The target is a protein from Gammaproteobacteria that contains a D-isomer specific 2-hydroxyacid dehydrogenase catalytic domain. Its binding site spans helices and loops, with a tryptophan and a phenylalanine set among charged side chains.

Target sequence: MNIVMLDSDQLAGEPDFPEVDLPKFGWLQYTHTPSEETSERCWRGDVIVSVSTPVDKETIDKAFKLKMIIAAGEKFDHIDIETAQARGIKICNVPGLDPANSAESQQICDSVIETINALVKGQEHNRVA

The starting design is a 63-residue minibinder: SLEERAAALLAVLSSNPDFADLYEEFRNVIAKGMPPEEFSIFLTDAEKYVEKEMARLEAARNQ

Every binding outcome here is computed from predicted structures, with nothing measured. Each variant is compared with the baseline, meaning the best design so far.

At the start, the binder's second helix sets L22 against target R44 and V29 against target F64, while E25 forms salt bridges with target R44 and K65. From its third helix, F42, D45, A46 and Y49 gather around target W43. Replacements are always in the binder.

What happens when I41R and Y49Q are made together in the third helix?

Result: The pair is predicted to weaken binding greatly. In the baseline, I41 rests against target K62, while Y49 lies on target W43 and hydrogen-bonds to target R44. Arginine may be repelled by the lysine, and glutamine has no ring to offer the tryptophan. The variant cannot be placed reliably on the target, however, and neither replacement can be singled out.

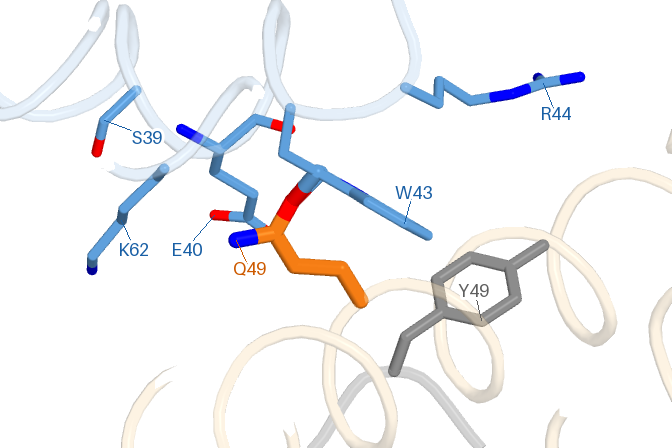
Y49Q is shown near target E40, W43, R44 and K62, with the old side chain in gray, the new one in orange and target residues in blue. The close-ups each come from a single predicted structure, whose polar contacts are dashed; the text goes by what most predictions agree on, which may be fewer bonds.

How does L22H, in the second helix, fare alone?

Result: It is predicted to be very damaging. Leucine lies against target R44, whose side chain has a hydrocarbon stretch beneath its charged tip. Histidine is flatter and more polar, so it may suit that surface poorly, although no dependable model of the new complex emerges.

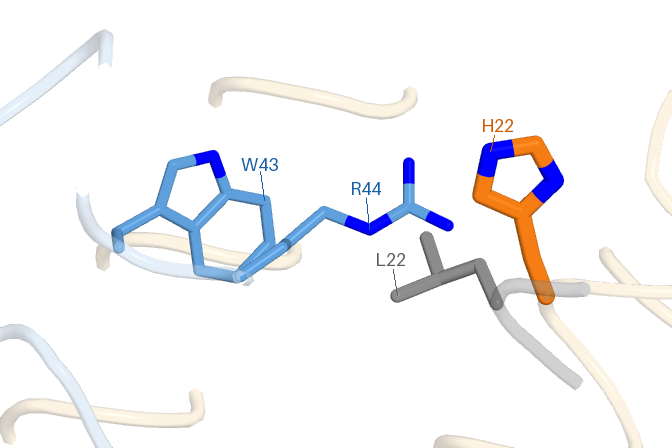
L22H appears beside target W43 and R44, with the variant overlaid on the baseline pose.

What about a tyrosine on each contacting helix, with E25Y and K52Y?

Result: Predicted binding is far weaker. Binder E25 pairs with target R44 and K65, and binder K52 pairs with target E40. Where the tyrosines would sit is uncertain, but neutral side chains cannot keep those salt bridges, which plausibly accounts for the decline.

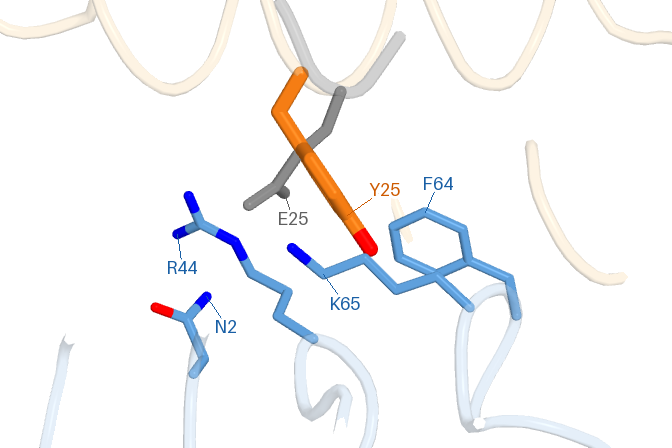
E25Y is superimposed on the baseline pose near target R44, F64 and K65.

What do D45Y and Y49R do, one turn apart on the third helix?

Result: Together they are predicted to weaken binding sharply. Both original residues touch target W43, with D45 adding a salt bridge to target K62 and Y49 a hydrogen bond to target R44. The variant has no trustworthy placement. Removing a negative charge and adding a positive one near two basic target residues is one possible cause.

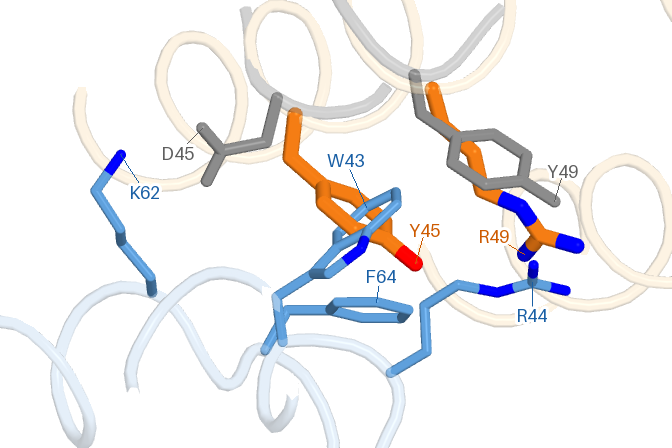
D45Y and Y49R are laid onto the baseline pose with target W43, R44, K62 and F64.

How does the binder respond to L22W with D45N?

Result: This combination is predicted to be highly damaging. Tryptophan is much bulkier than the leucine that meets target R44. Asparagine keeps roughly the shape of D45 but lacks the charge that pairs with target K62. Crowding or lost attraction could be responsible, and the modelled complex is too uncertain to distinguish them.

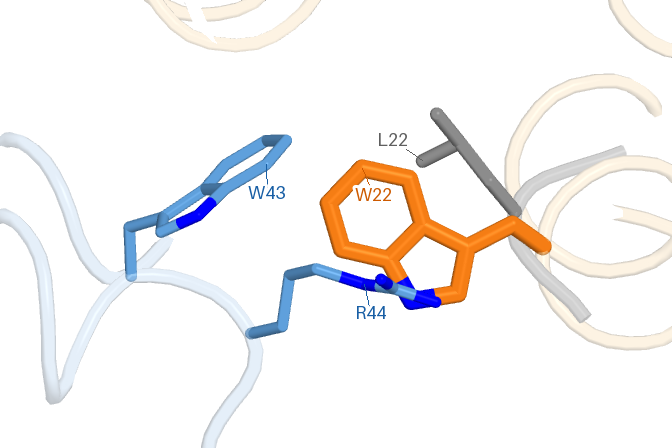
L22W is drawn by target W43 and R44, using the baseline pose.

What is the effect of M34L, in a binder loop?

Result: It is predicted to weaken binding severely. M34 only grazes target F64, and the leucine variant yields no reliable arrangement of the two proteins. So slight a contact does not explain so large an effect.

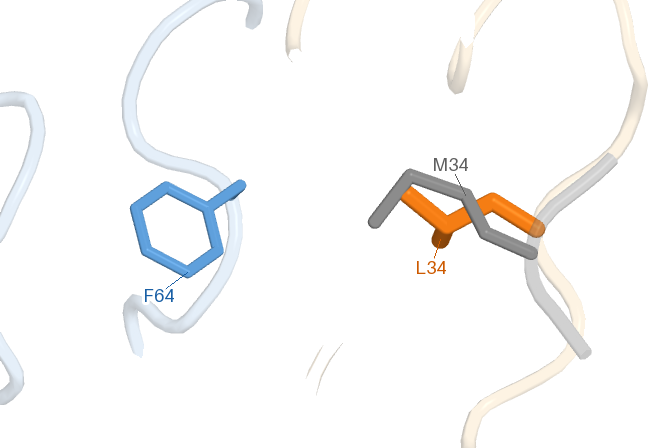
M34L is shown with target F64 after overlay on the baseline pose.

Where does combining L22A with I41R lead?

Result: Expected binding falls a long way. Alanine lacks most of the side chain that L22 lays against target R44, while arginine brings a positive charge to where I41 meets target K62. The new contacts cannot be read with confidence. Both variants containing I41R have fared badly, but each includes another replacement, so its own cost is unknown.

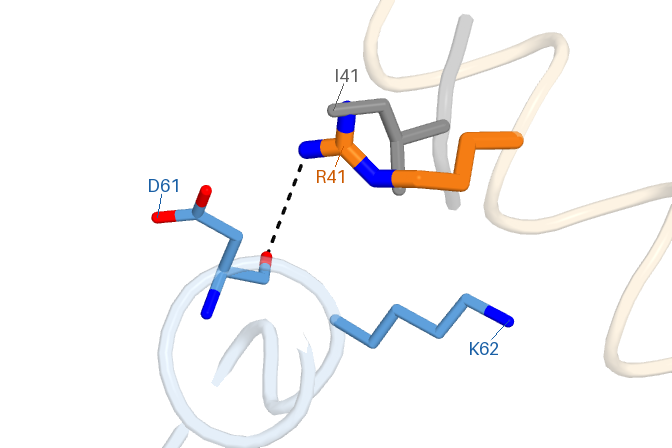
I41R is pictured near target D61 and K62.

What does D45Y do by itself?

Result: The replacement is predicted to weaken binding. Tyrosine still touches target W43 and K62, and it gains a hydrogen bond to target S39, but the aspartate's salt bridge to K62 is gone. In this baseline, the charge pair seems to be worth more than the ring and its new hydrogen bond.

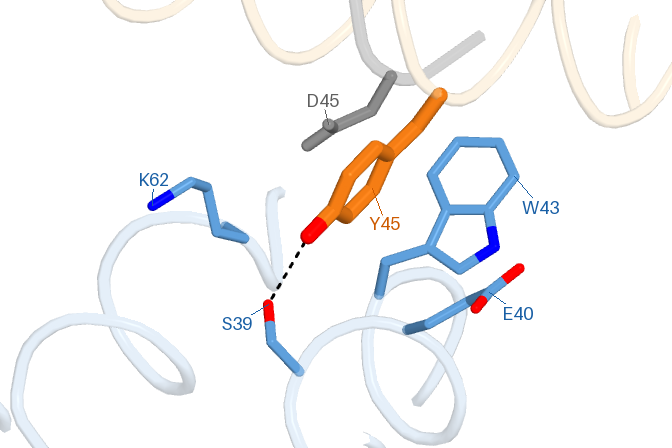
D45Y is shown among target S39, E40, W43 and K62.

How do D21I and E25H, both in the second helix, compare with the baseline?

Result: They are predicted to be damaging. D21 only brushes target K24 and R44, whereas E25 forms salt bridges with target R44 and K65. Both replacements remove negative charge near basic target residues. E25H looks the likelier cause, though the variant has no well-defined placement and the two effects are not separated.

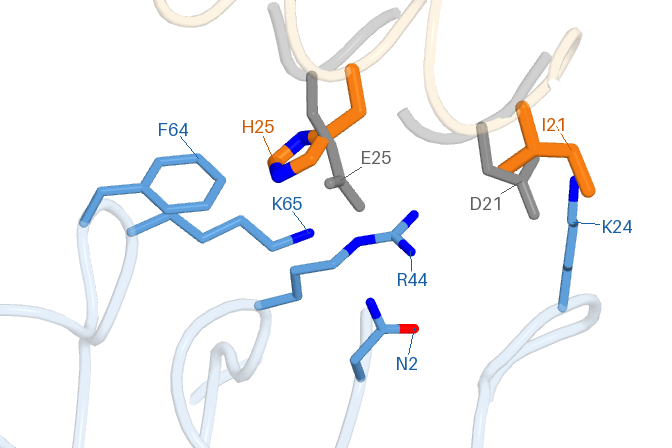
E25H and D21I are overlaid on the baseline pose near target K24, R44, F64 and K65.

What if one helix gains a ring and the other gives one up, through V29F and F42S?

Result: A large loss of binding is predicted. V29 and F42 both contact target F64, and F42 also reaches target W43. Serine is too small and polar to fill that role, and a phenylalanine at position 29 may not fit where valine does. Without a credible bound structure, both ideas remain inferences.

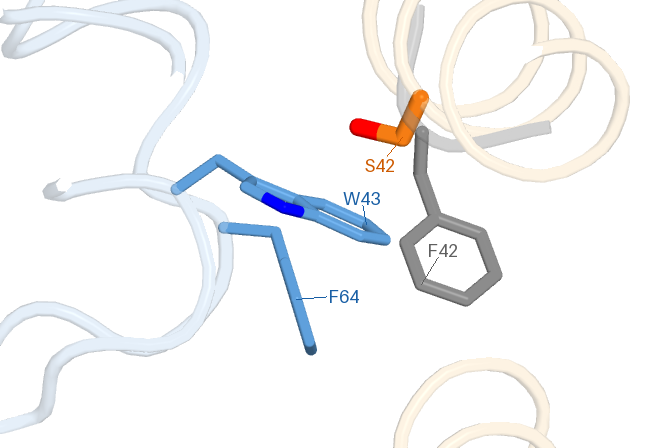
F42S is set on the baseline pose beside target W43 and F64.

And if F42S is paired with L22A?

Result: This variant is also predicted to weaken binding greatly. Both replacements shrink hydrophobic side chains, one facing target R44 and the other facing target W43 and F64. The prediction settles on no clear complex, which would fit a loss of nonpolar contact from both helices.

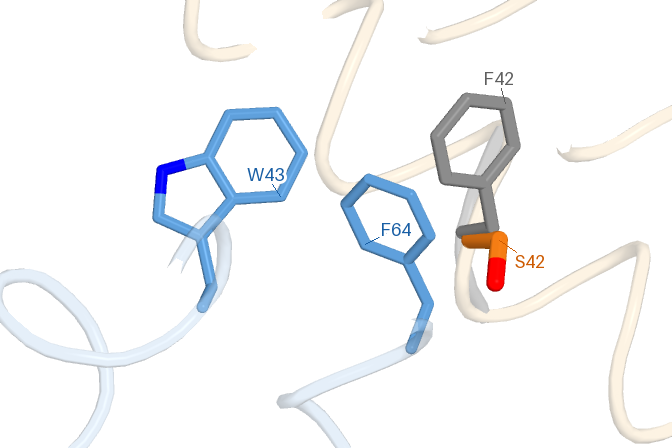
Target W43 and F64 are drawn with F42S, again overlaid on the baseline pose.

What comes of E25Q together with F42K?

Result: The two are predicted to be severely damaging. Glutamine resembles E25 in size but cannot form its salt bridges to target R44 and K65. Lysine puts a charge where F42 meets the target's aromatic pair. Either change could hurt, and the binder's new position is unresolved.

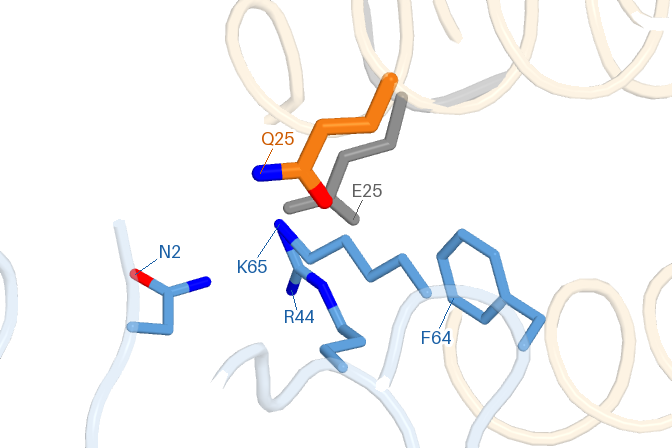
E25Q is displayed in the baseline pose with target R44, F64 and K65.

What does the single replacement E25M do?

Result: It is predicted to weaken binding. Besides making salt bridges, E25 lies against target F64 and K65. Methionine could in principle supply similar packing, but it has no charge. The model gives no firm contacts for it, yet the outcome suggests that the carboxylate matters here.

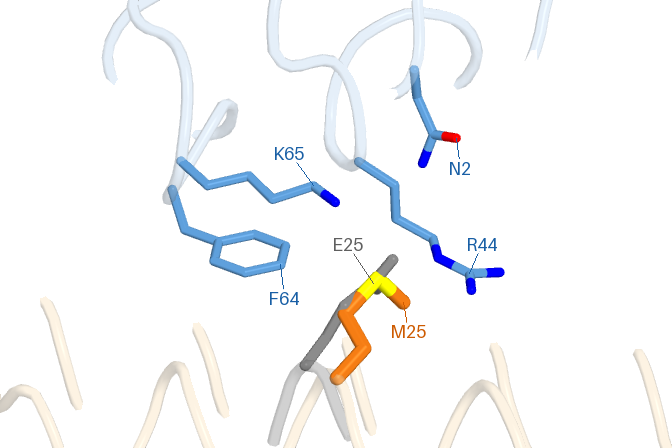
E25M is superimposed on the baseline pose alongside target R44, F64 and K65.

How does F42V fare on its own?

Result: Modelled binding drops steeply. Valine is hydrophobic, but it is short, branches close to the backbone and is less at home in a helix. It probably cannot span target W43 and F64 as phenylalanine does in this baseline, although no reliable complex is available to confirm that.

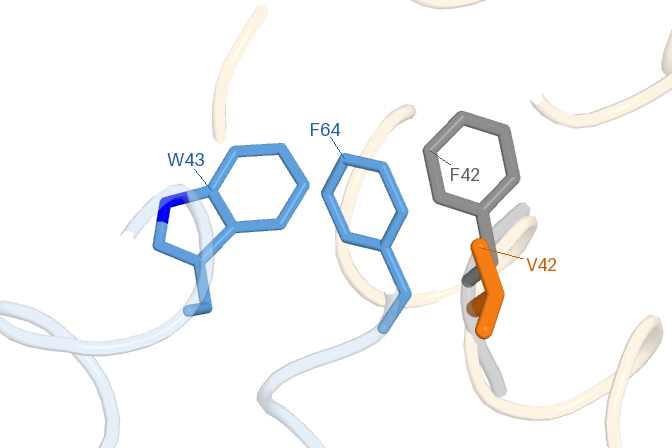
F42V appears with target W43 and F64, placed according to the baseline pose.

What follows from D21S and Y49F?

Result: The pair is predicted to be strongly damaging. Phenylalanine keeps the ring that meets target W43 but lacks the hydroxyl for a hydrogen bond to target R44. Serine removes a charge at the fringe of target K24 and R44. Lost polar interactions around R44 may be the cause, but the variant's placement is uncertain and neither replacement is tested alone.

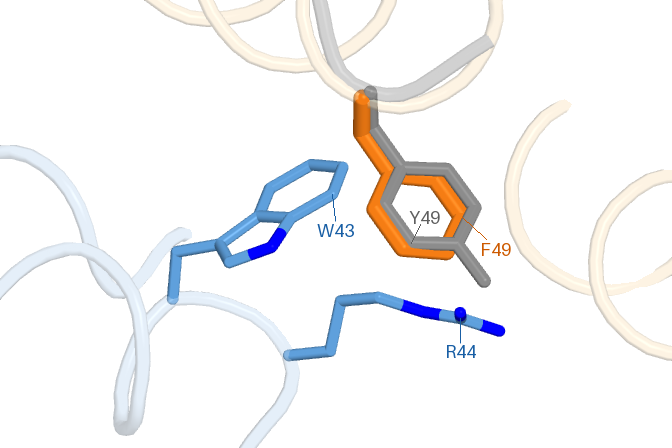
Y49F is overlaid on the baseline pose next to target W43 and R44.

What happens when E38R reverses a charge in the third helix?

Result: It is predicted to strengthen binding greatly, and this variant becomes the baseline. E38 has no consistent partner on the target, whereas the arginine reaches target R87 and lies against it. That brings two positive charges close together, which would ordinarily be unfavorable.

Arginines can stack their flat ends, however, so the added contact may outweigh the repulsion. Removing a negative charge near target D61 might also help. The gain belongs to E38R alone, even though its mechanism is open to interpretation.

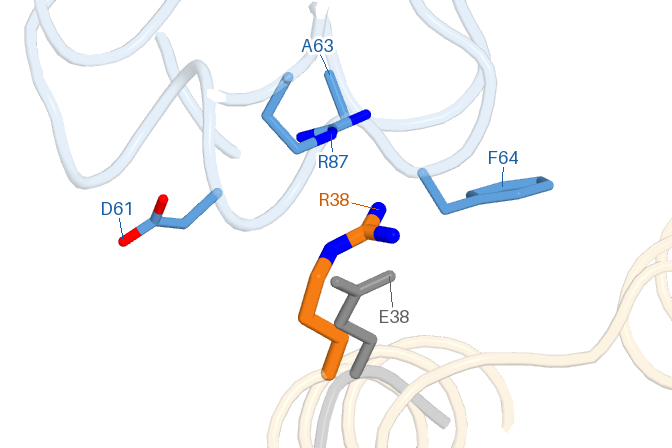
E38R is shown with target D61, A63, F64 and R87.

With R38 in place, what do V29E and Y49Q do?

Result: They are predicted to be advantageous, and both are carried into the baseline. E29 keeps valine's contact with target F64 and extends to target K65, whose positive charge may suit it. Q49 stays against target W43 and exchanges tyrosine's hydrogen bond to target R44 for hydrogen bonds to target E40 and K62.

The interface also shifts elsewhere. Binder L22 and F26 gain contact with target W43 as binder F42 and D45 lose it, L22 reaches target F64, and I41 leaves target K62. Y49Q was earlier part of a much poorer variant alongside I41R, so either it was not the problem there or its effect depends on its neighbors. Neither replacement can take sole credit here.

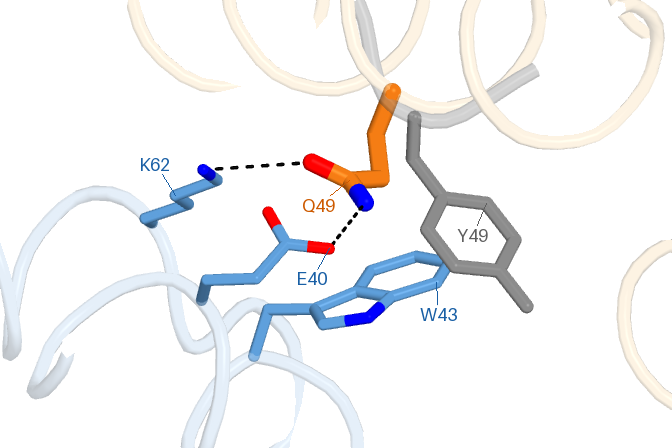
Y49Q is drawn with target E40, W43 and K62, with the previous binder laid onto the new pose.

How does this baseline respond to F42V and R56N, both in the third helix?

Result: The combination is predicted to weaken binding, and it is not kept. Valine still touches target F64, but N56 has no lasting contact to replace the salt bridge between R56 and target E40. Binder F26 also loses target W43, and Q49 loses its hydrogen bond to target E40. D45 gains a salt bridge to target K62, and binder K52 is no longer close to that like charge, but these changes apparently do not compensate.

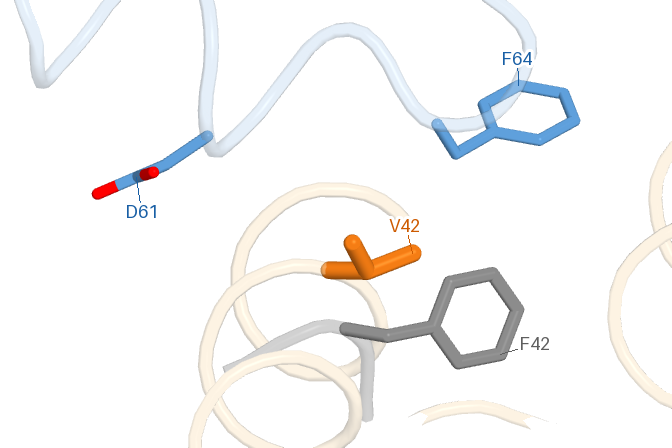
F42V is pictured beside target D61 and F64.

The best design in the series carries V29E, E38R and Y49Q. It has a confidently modelled interface and is predicted to bind far better than the starting design.

Its sequence is: SLEERAAALLAVLSSNPDFADLYEEFRNEIAKGMPPERFSIFLTDAEKQVEKEMARLEAARNQ

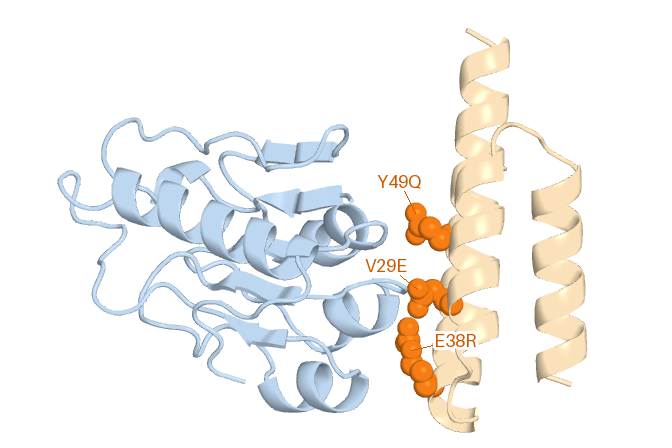
The whole final complex is shown with the target in pale blue, the binder in pale orange and the side chains that differ from the start as orange spheres.

The predictions favor a binder that covers target W43 and F64 with substantial hydrophobic side chains. In the final design, L22 and F26 touch both, and F42 meets F64. Leucine is preferred to histidine at position 22, and phenylalanine to valine at position 42.

Around that center, they favor mostly complementary polar groups. Binder E25 pairs with target R44 and K65, E29 lies along target F64 and K65, and D45 sits against target K62. Binder K52 and R56 form salt bridges with target E40, while Q49, in the company of E29, hydrogen-bonds to target E40 and K62. The clearest single gain comes from arginine at position 38, which in the final model rests on target R87 and hydrogen-bonds to the backbone of target D61.

The predictions argue against shrinking the hydrophobic side chains at binder positions 22 and 42 or making them polar, and against giving up the acids at 25 and 45. They also favor keeping M34, for reasons the contacts do not reveal. Arginine at 41 and loss of the positive charge at 52 or 56 look best avoided too, though that evidence comes only from paired replacements.